Editing a minibinder against a bacterial isoprenyl transferase

The target was a bacterial isoprenyl transferase.

Target sequence: MFSFLTKRSRSRKTREDGSQELDRERLPRHVAIIMDGNGRWARSRGLPRLAGHRAGVESLRDIVRACVDWGIGILTVYAFSTENWKRPHEEVEGLMNLLVEYLRRELAELRREGVQVRAIGRLEGLPRQAREELERARKETAANKRLILNLALNYGGRSELVDACRRIATLVARGELDPGEIDEEVINNFLYTAGLPDPDLLIRPSGEMRVSNFLLWQLAYTEFWVTDIYWPDFRREDLRRALLDYQQRERRFGGLKI

Starting binder sequence: MTEELRKELEELLKLAEEVIGVEEVDLQEKVDLAGAIRRKLAKEFLKGSSKYAGKIWKIIFSMSPNTVDEQLEAFRDLLKKILKENS

Predicted starting complex, target first:
Amino acid sequence: MFSFLTKRSRSRKTREDGSQELDRERLPRHVAIIMDGNGRWARSRGLPRLAGHRAGVESLRDIVRACVDWGIGILTVYAFSTENWKRPHEEVEGLMNLLVEYLRRELAELRREGVQVRAIGRLEGLPRQAREELERARKETAANKRLILNLALNYGGRSELVDACRRIATLVARGELDPGEIDEEVINNFLYTAGLPDPDLLIRPSGEMRVSNFLLWQLAYTEFWVTDIYWPDFRREDLRRALLDYQQRERRFGGLKI
Amino acid sequence: MTEELRKELEELLKLAEEVIGVEEVDLQEKVDLAGAIRRKLAKEFLKGSSKYAGKIWKIIFSMSPNTVDEQLEAFRDLLKKILKENS
């Protein structure tokens, strides 16, 4: 018997059908995206890496609007990892400048569209200008309720767990928390994502199969969607494809009822 | 362990053994299977103090450096262990 899995086709209801529409009642509440492929996108076009990162900002603008339009509750994007400090200084500086530029240019529209801006990670390690713009965006959008845009900056899943463990251990050492009370809920409350539900869907562009130290604790129950498209080419129609696939995943493997 | 759960884990193990290292299997299909196993093990064994929780978390935390085939191999080995120890 040949592979059972390879005979199961996700393309049974193809887009050429033209009749598939998003079911607004069955959208994921929380979508997470690893914004990868900017460098390869630029290289394939003979452009500097920073041009790829700039093009990736335009994709973010489009996807944020699509999330608002469709009623996605939370969008978490992996914008700058703890490992990205290893890149050339000029690229890191350029990325930080793009973040500041994005926040300055987009804040008025984000406010109007009902987007709440948040950030997670070791934010104190960011350049002062980036920290100031993030804090301004956070304060000016705090009352918005249509979409939480959660920017993971200087973020690593392992460092998040280290930070949570240290805070928990400090409370235990001070007698403010009983070690026997530490469970998954306690851990959740000390993560950067405390108060947010776990992602329902993770999107990984650029053909990468790894999670790249992103939301390691939170992804335990998450559906993953991968695509060969580089992030600068990823647009709302691509997100629509991911969401349609998500809606058709009635636990395809658990749903076999075997 | 219930008979229903045993059958589900056996099916997942069979699927894993069919796809590991097979180039003809699409990347998304391997990702979907690894995810199905991850979510099933998480739902059944992470809550409470299951003796498998540590191994499940180790595999999850290893997803950062590991390919999907390496993830599937680790899940396959854990499924075998669970099924053997609870036969």

All structures and outcomes here were computed rather than measured, and real binding may differ.

Step 1. In the starting binder, Glu11Tyr/Leu27Phe replaced a glutamate that grazed target Leu256 and a helix 2 leucine that rested on target Val226. The pair was predicted to be strongly deleterious. The binder could no longer be placed reliably. A rigid ring may fit poorly at position 27, though Tyr11 could also have been responsible. The starting sequence remained the working design.

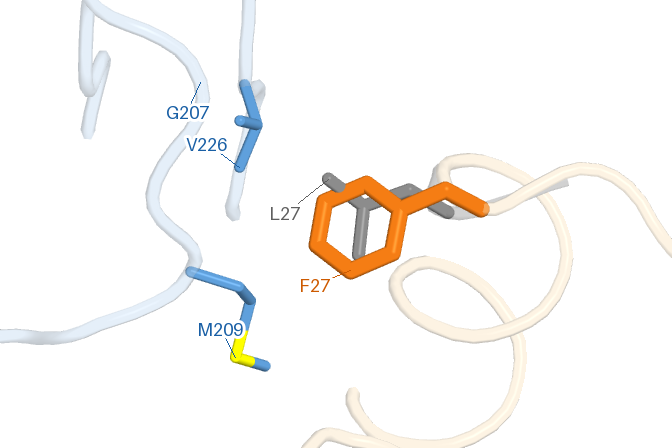
Leu27Phe near target Gly207, Met209 and Val226, with the old side chain gray, the new one orange and target residues blue. In every panel, a dashed line is a polar contact in that particular model; only those that persist from model to model count as bonds in the text.

Step 2. Leu27Ile/Leu33Phe changed two helix 2 leucines, which lay against target Val226 and Phe253, respectively. The modelled interface deteriorated severely, leaving no dependable binding geometry. Both replacements were hydrophobic, so the trouble probably lay in side-chain shape or size at one or both sites.

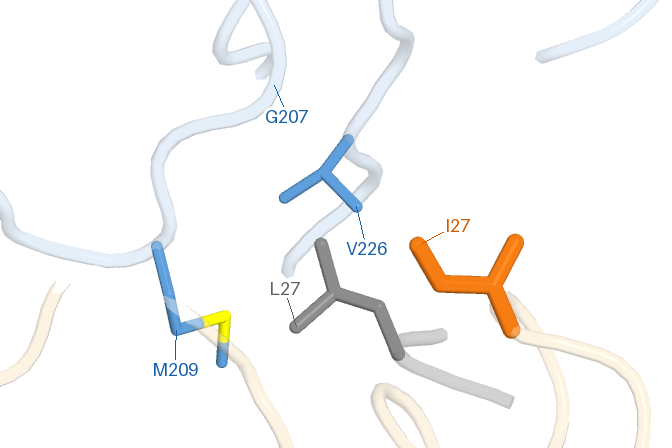
Leu27Ile beside target Gly207, Met209 and Val226.

Step 3. Gln28Glu/Trp57Leu altered helices 2 and 3. Gln28 had hydrogen-bonded to the backbone of target Phe224 and Val226, while Trp57 had covered target Trp217 and Ala220. The variant was predicted to bind far worse, and its position was uncertain. Glutamate lacks glutamine's hydrogen-bond donor and leucine offers less surface than tryptophan, so either loss could have mattered.

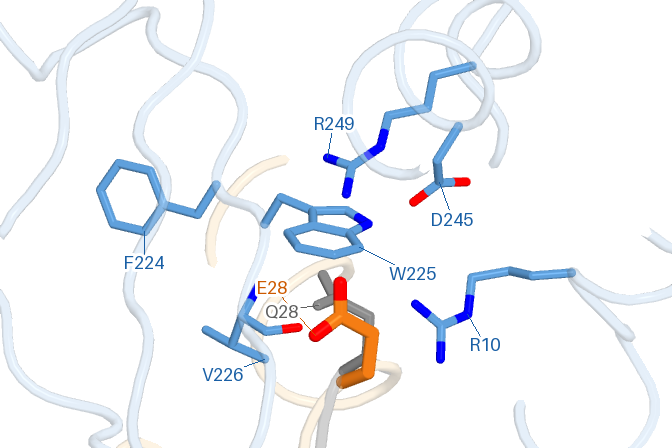
Gln28Glu overlaid on the earlier pose, with target Phe224, Trp225 and Val226.

Step 4. Val25Tyr/Asp32Trp replaced a loop valine with no lasting target contact and a helix 2 aspartate that formed a salt bridge with target Arg249 and touched Phe253. The modelled interface deteriorated. Tyr25 reached target Leu5, and Trp32 met target Phe4, Arg249, Phe253 and Leu256. However, the binder shifted, and Gln28 lost its hydrogen bond to target Phe224 and its packing against Val226. The new contacts apparently did not repay that disturbance.

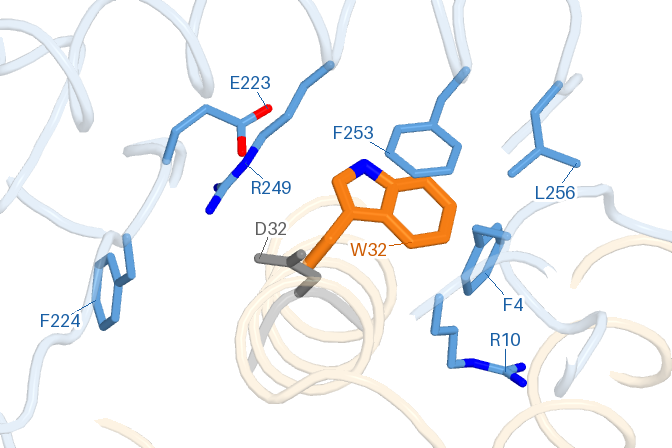
Asp32Trp among target Phe4, Arg249, Phe253 and Leu256.

Step 5. Leu46Asp/Asn66His changed a helix 2 leucine that brushed target Glu184 and Tyr221, and a loop asparagine just within reach of target Arg210. Predicted binding was worse. His66 made only marginal contacts, Asp46 sat near target Glu184, and binder Arg38, Trp57 and Ile60 all stopped packing against target Ala220. Repulsion between the two acids may have loosened this region.

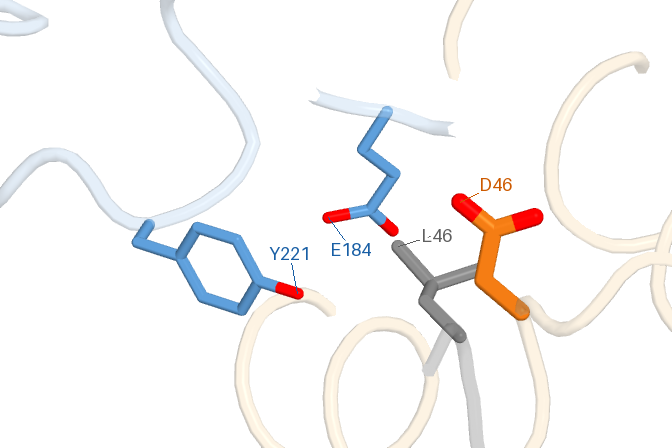
Leu46Asp with target Glu184 and Tyr221.

Step 6. Asp32Tyr alone replaced the aspartate that paired with target Arg249 and lay against Phe253. The edit was predicted to be deleterious. Tyr32 contacted target Glu223, Arg249 and Phe253, but the binder moved. Despite gains elsewhere, Gln28 suffered the same losses as in step 4. Trading the salt bridge for this ring probably disturbed the fit along the target strand.

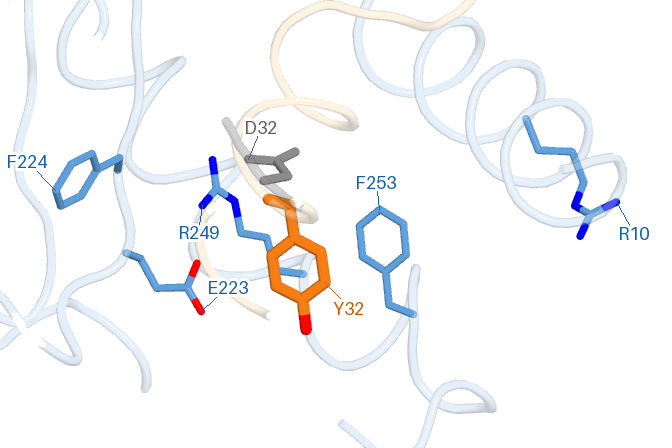
Asp32Tyr beside target Glu223, Arg249 and Phe253.

Step 7. Val31Glu/Phe61His changed a helix 2 valine seated on target Phe224 and Val226, and a helix 3 phenylalanine set against target Leu161 and Leu216. The modelled interface deteriorated sharply, and no credible complex emerged. Both edits put polar groups against hydrophobic surfaces, where shedding water was likely costly.

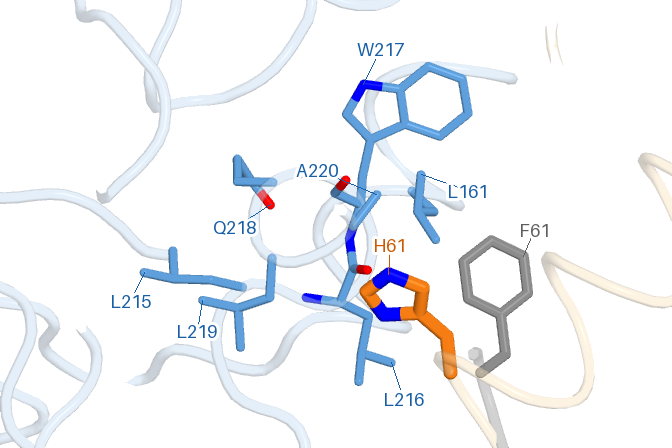
Phe61His superimposed on the earlier pose, near target Leu161, Leu216 and Trp217.

Step 8. Lys14Gly/Leu27Gln removed a helix 1 lysine without a consistent target partner and the leucine on target Val226. This variant was predicted to bind worse. Gln27 lay against target Met209 instead, and neighbouring Gln28 also lost its packing on Val226. The polar replacement may have suited that patch poorly, while glycine may have destabilized helix 1.

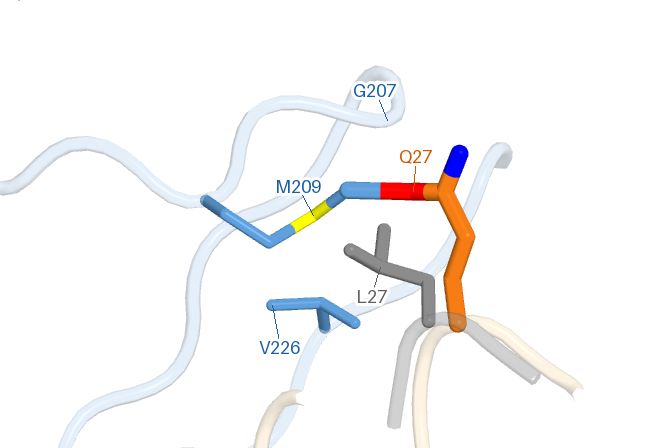
Leu27Gln with target Gly207, Met209 and Val226.

Step 9. Glu11Arg/Leu27Trp reversed a charge at the fringe of target Leu256 and enlarged the residue on target Val226. The prediction was strongly deleterious, with no trustworthy placement of the binder. Crowding at position 27 was plausible, and the earlier replacements also suggested a preference for leucine's shape, although each came with a second edit.

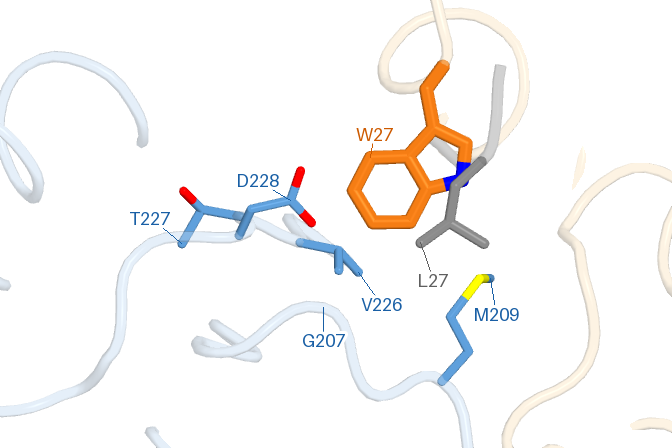
Leu27Trp near target Gly207, Met209, Val226 and Asp228.

Step 10. Asp26Glu/Asp32Trp lengthened a loop residue with no stable target contact and replaced the aspartate that engaged target Arg249 and Phe253. The modelled interface improved, and this became the working design. Trp32 hydrogen-bonded to target Glu223 and lay against Asp245, Arg252 and Phe253, while Glu26 had no regular partner. The indole may have helped by combining broad packing with a hydrogen bond, without the shift seen in steps 4 and 6. Since step 4 also contained Trp32, the tryptophan could not take sole credit.

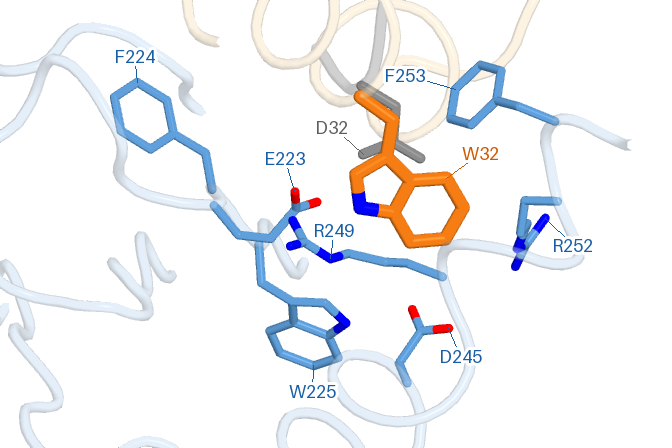
Asp32Trp among target Glu223, Asp245, Arg252 and Phe253.

Step 11. Leu12Ala/Asn66Met changed a helix 1 leucine that skimmed target Leu256 and the loop asparagine lightly touching target Met209 and Arg210. The pair was predicted to be beneficial and was carried forward. Both new residues remained peripheral. Binder Ser64 gained a backbone hydrogen bond with target Ser212, while Gln28 lost its bond to target Phe224 and Arg38 its packing on target Ala220. These mixed changes did not clearly explain the gain.

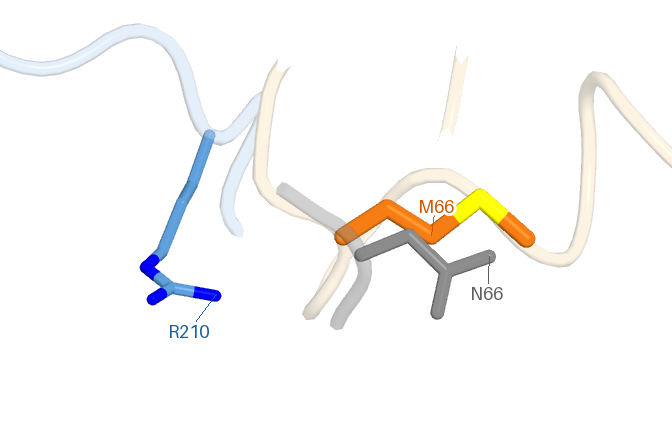
Asn66Met beside target Arg210.

Step 12. Trp57Arg alone replaced the helix 3 tryptophan lying on target Trp217 and Ala220. Binding was predicted to be far worse, and the binder had no well-defined position. This suggested that the patch needed a broad, largely nonpolar ring, which a flexible, charged arginine could not imitate.

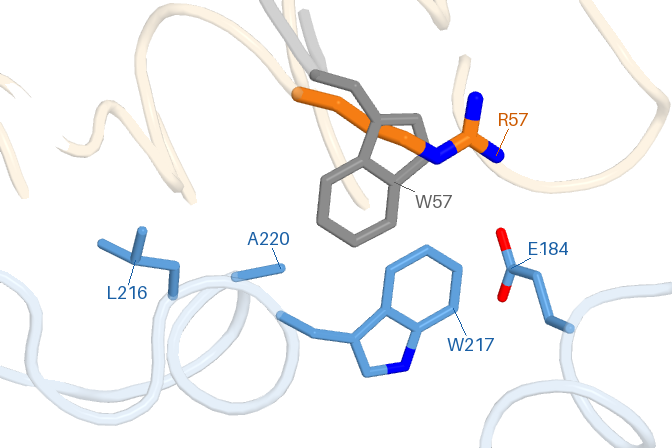
Trp57Arg overlaid on the earlier pose, with target Glu184, Trp217 and Ala220.

Step 13. Pro65Asp changed a helix 3 proline whose backbone hydrogen-bonded to target Arg210. Predicted to be beneficial, the edit joined the working design. Asp65 kept that bond, binder Met63 exchanged packing against target Val211 for a backbone hydrogen bond, and the bond from Trp32 to target Glu223 appeared again. No salt bridge to Arg210 was seen, so release from proline's constraint may have let the nearby backbone settle against the target loop.

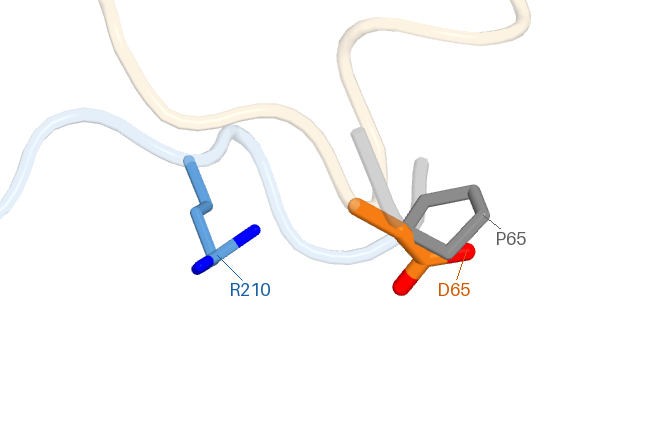
Pro65Asp next to target Arg210.

Step 14. Arg38Val/Thr67Trp replaced a helix 2 arginine that hydrogen-bonded to the backbone of target Leu219, Ala220 and Thr222 and leaned on Phe224, along with a loop threonine that grazed target Arg210. The modelled interface deteriorated drastically, leaving the complex unresolved. Valine's side chain cannot make those bonds, which was a likely cause, though the bulk of Trp67 may have contributed.

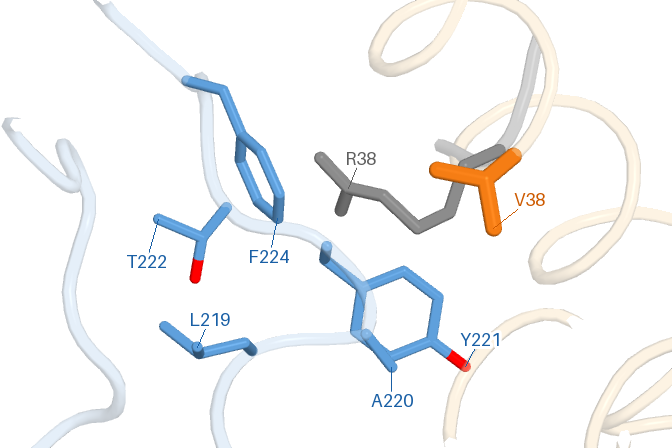
Arg38Val with target Leu219, Ala220, Thr222 and Phe224.

Step 15. Ile37Glu/Met66Ile changed a helix 2 isoleucine without sustained target contact and the loop methionine at the edge of target Met209 and Arg210. The variant was predicted to bind much worse and could not be positioned with confidence. The old contacts offered little explanation. Glu37 might have disrupted the binder's own packing, or branched Ile66 might have strained the loop.

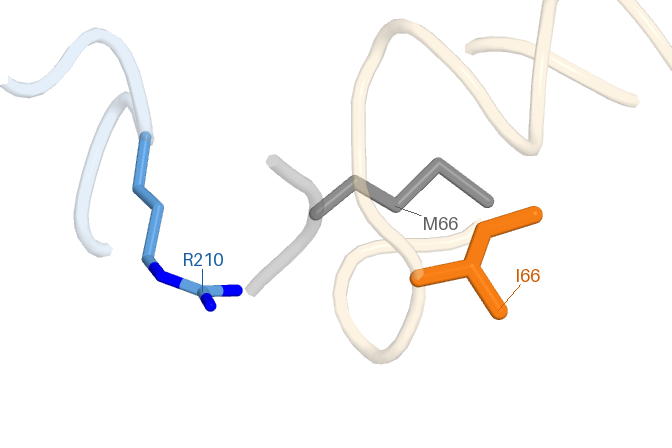
Met66Ile superimposed on the earlier pose, near target Arg210.

The best design was that of step 13, carrying Leu12Ala/Asp26Glu/Asp32Trp/Pro65Asp/Asn66Met. It had a confidently modelled interface and was predicted to bind far better than the start.

Final binder sequence: MTEELRKELEEALKLAEEVIGVEEVELQEKVWLAGAIRRKLAKEFLKGSSKYAGKIWKIIFSMSDMTVDEQLEAFRDLLKKILKENS

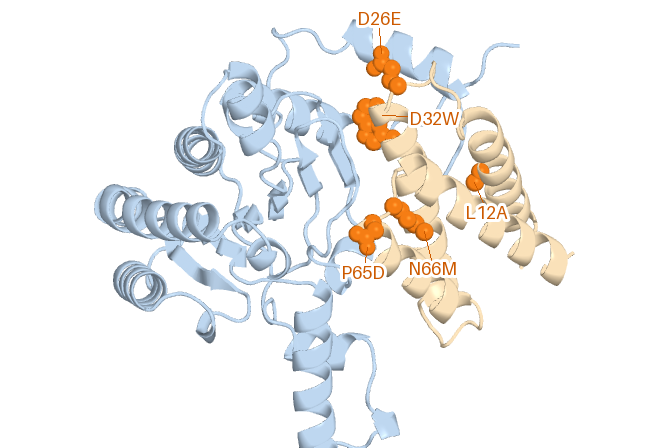
The final complex, with the target pale blue, the binder pale orange and side chains that differ from the start as orange spheres.

The predictions favored a binder whose helix 2 combined hydrophobic packing with hydrogen bonds to the target backbone from Leu219 to Val226. Binder Leu27 and Val31 supplied aliphatic packing, while Gln28, Arg38 and Arg39 supplied the bonds. Trp32 suited target Glu223 and Phe253 when accompanied by Glu26, which paired with target Lys13 in the final model. On helix 3, the favored pattern was aromatic Trp57 and Phe61 over target Leu161, Leu216, Trp217 and Ala220, followed by backbone bonds from binder positions 63 to 65 to the target loop around Val211, with aspartate preferred to proline at 65.

Single edits argued most directly against arginine at binder position 57 and tyrosine at 32. With less certainty, paired edits argued against replacing Leu27, Gln28 or Arg38, making positions 31 or 61 polar, or placing an acid near target Glu184. The predictions did not favor extra contacts that came with a shift of the binder along the target strand.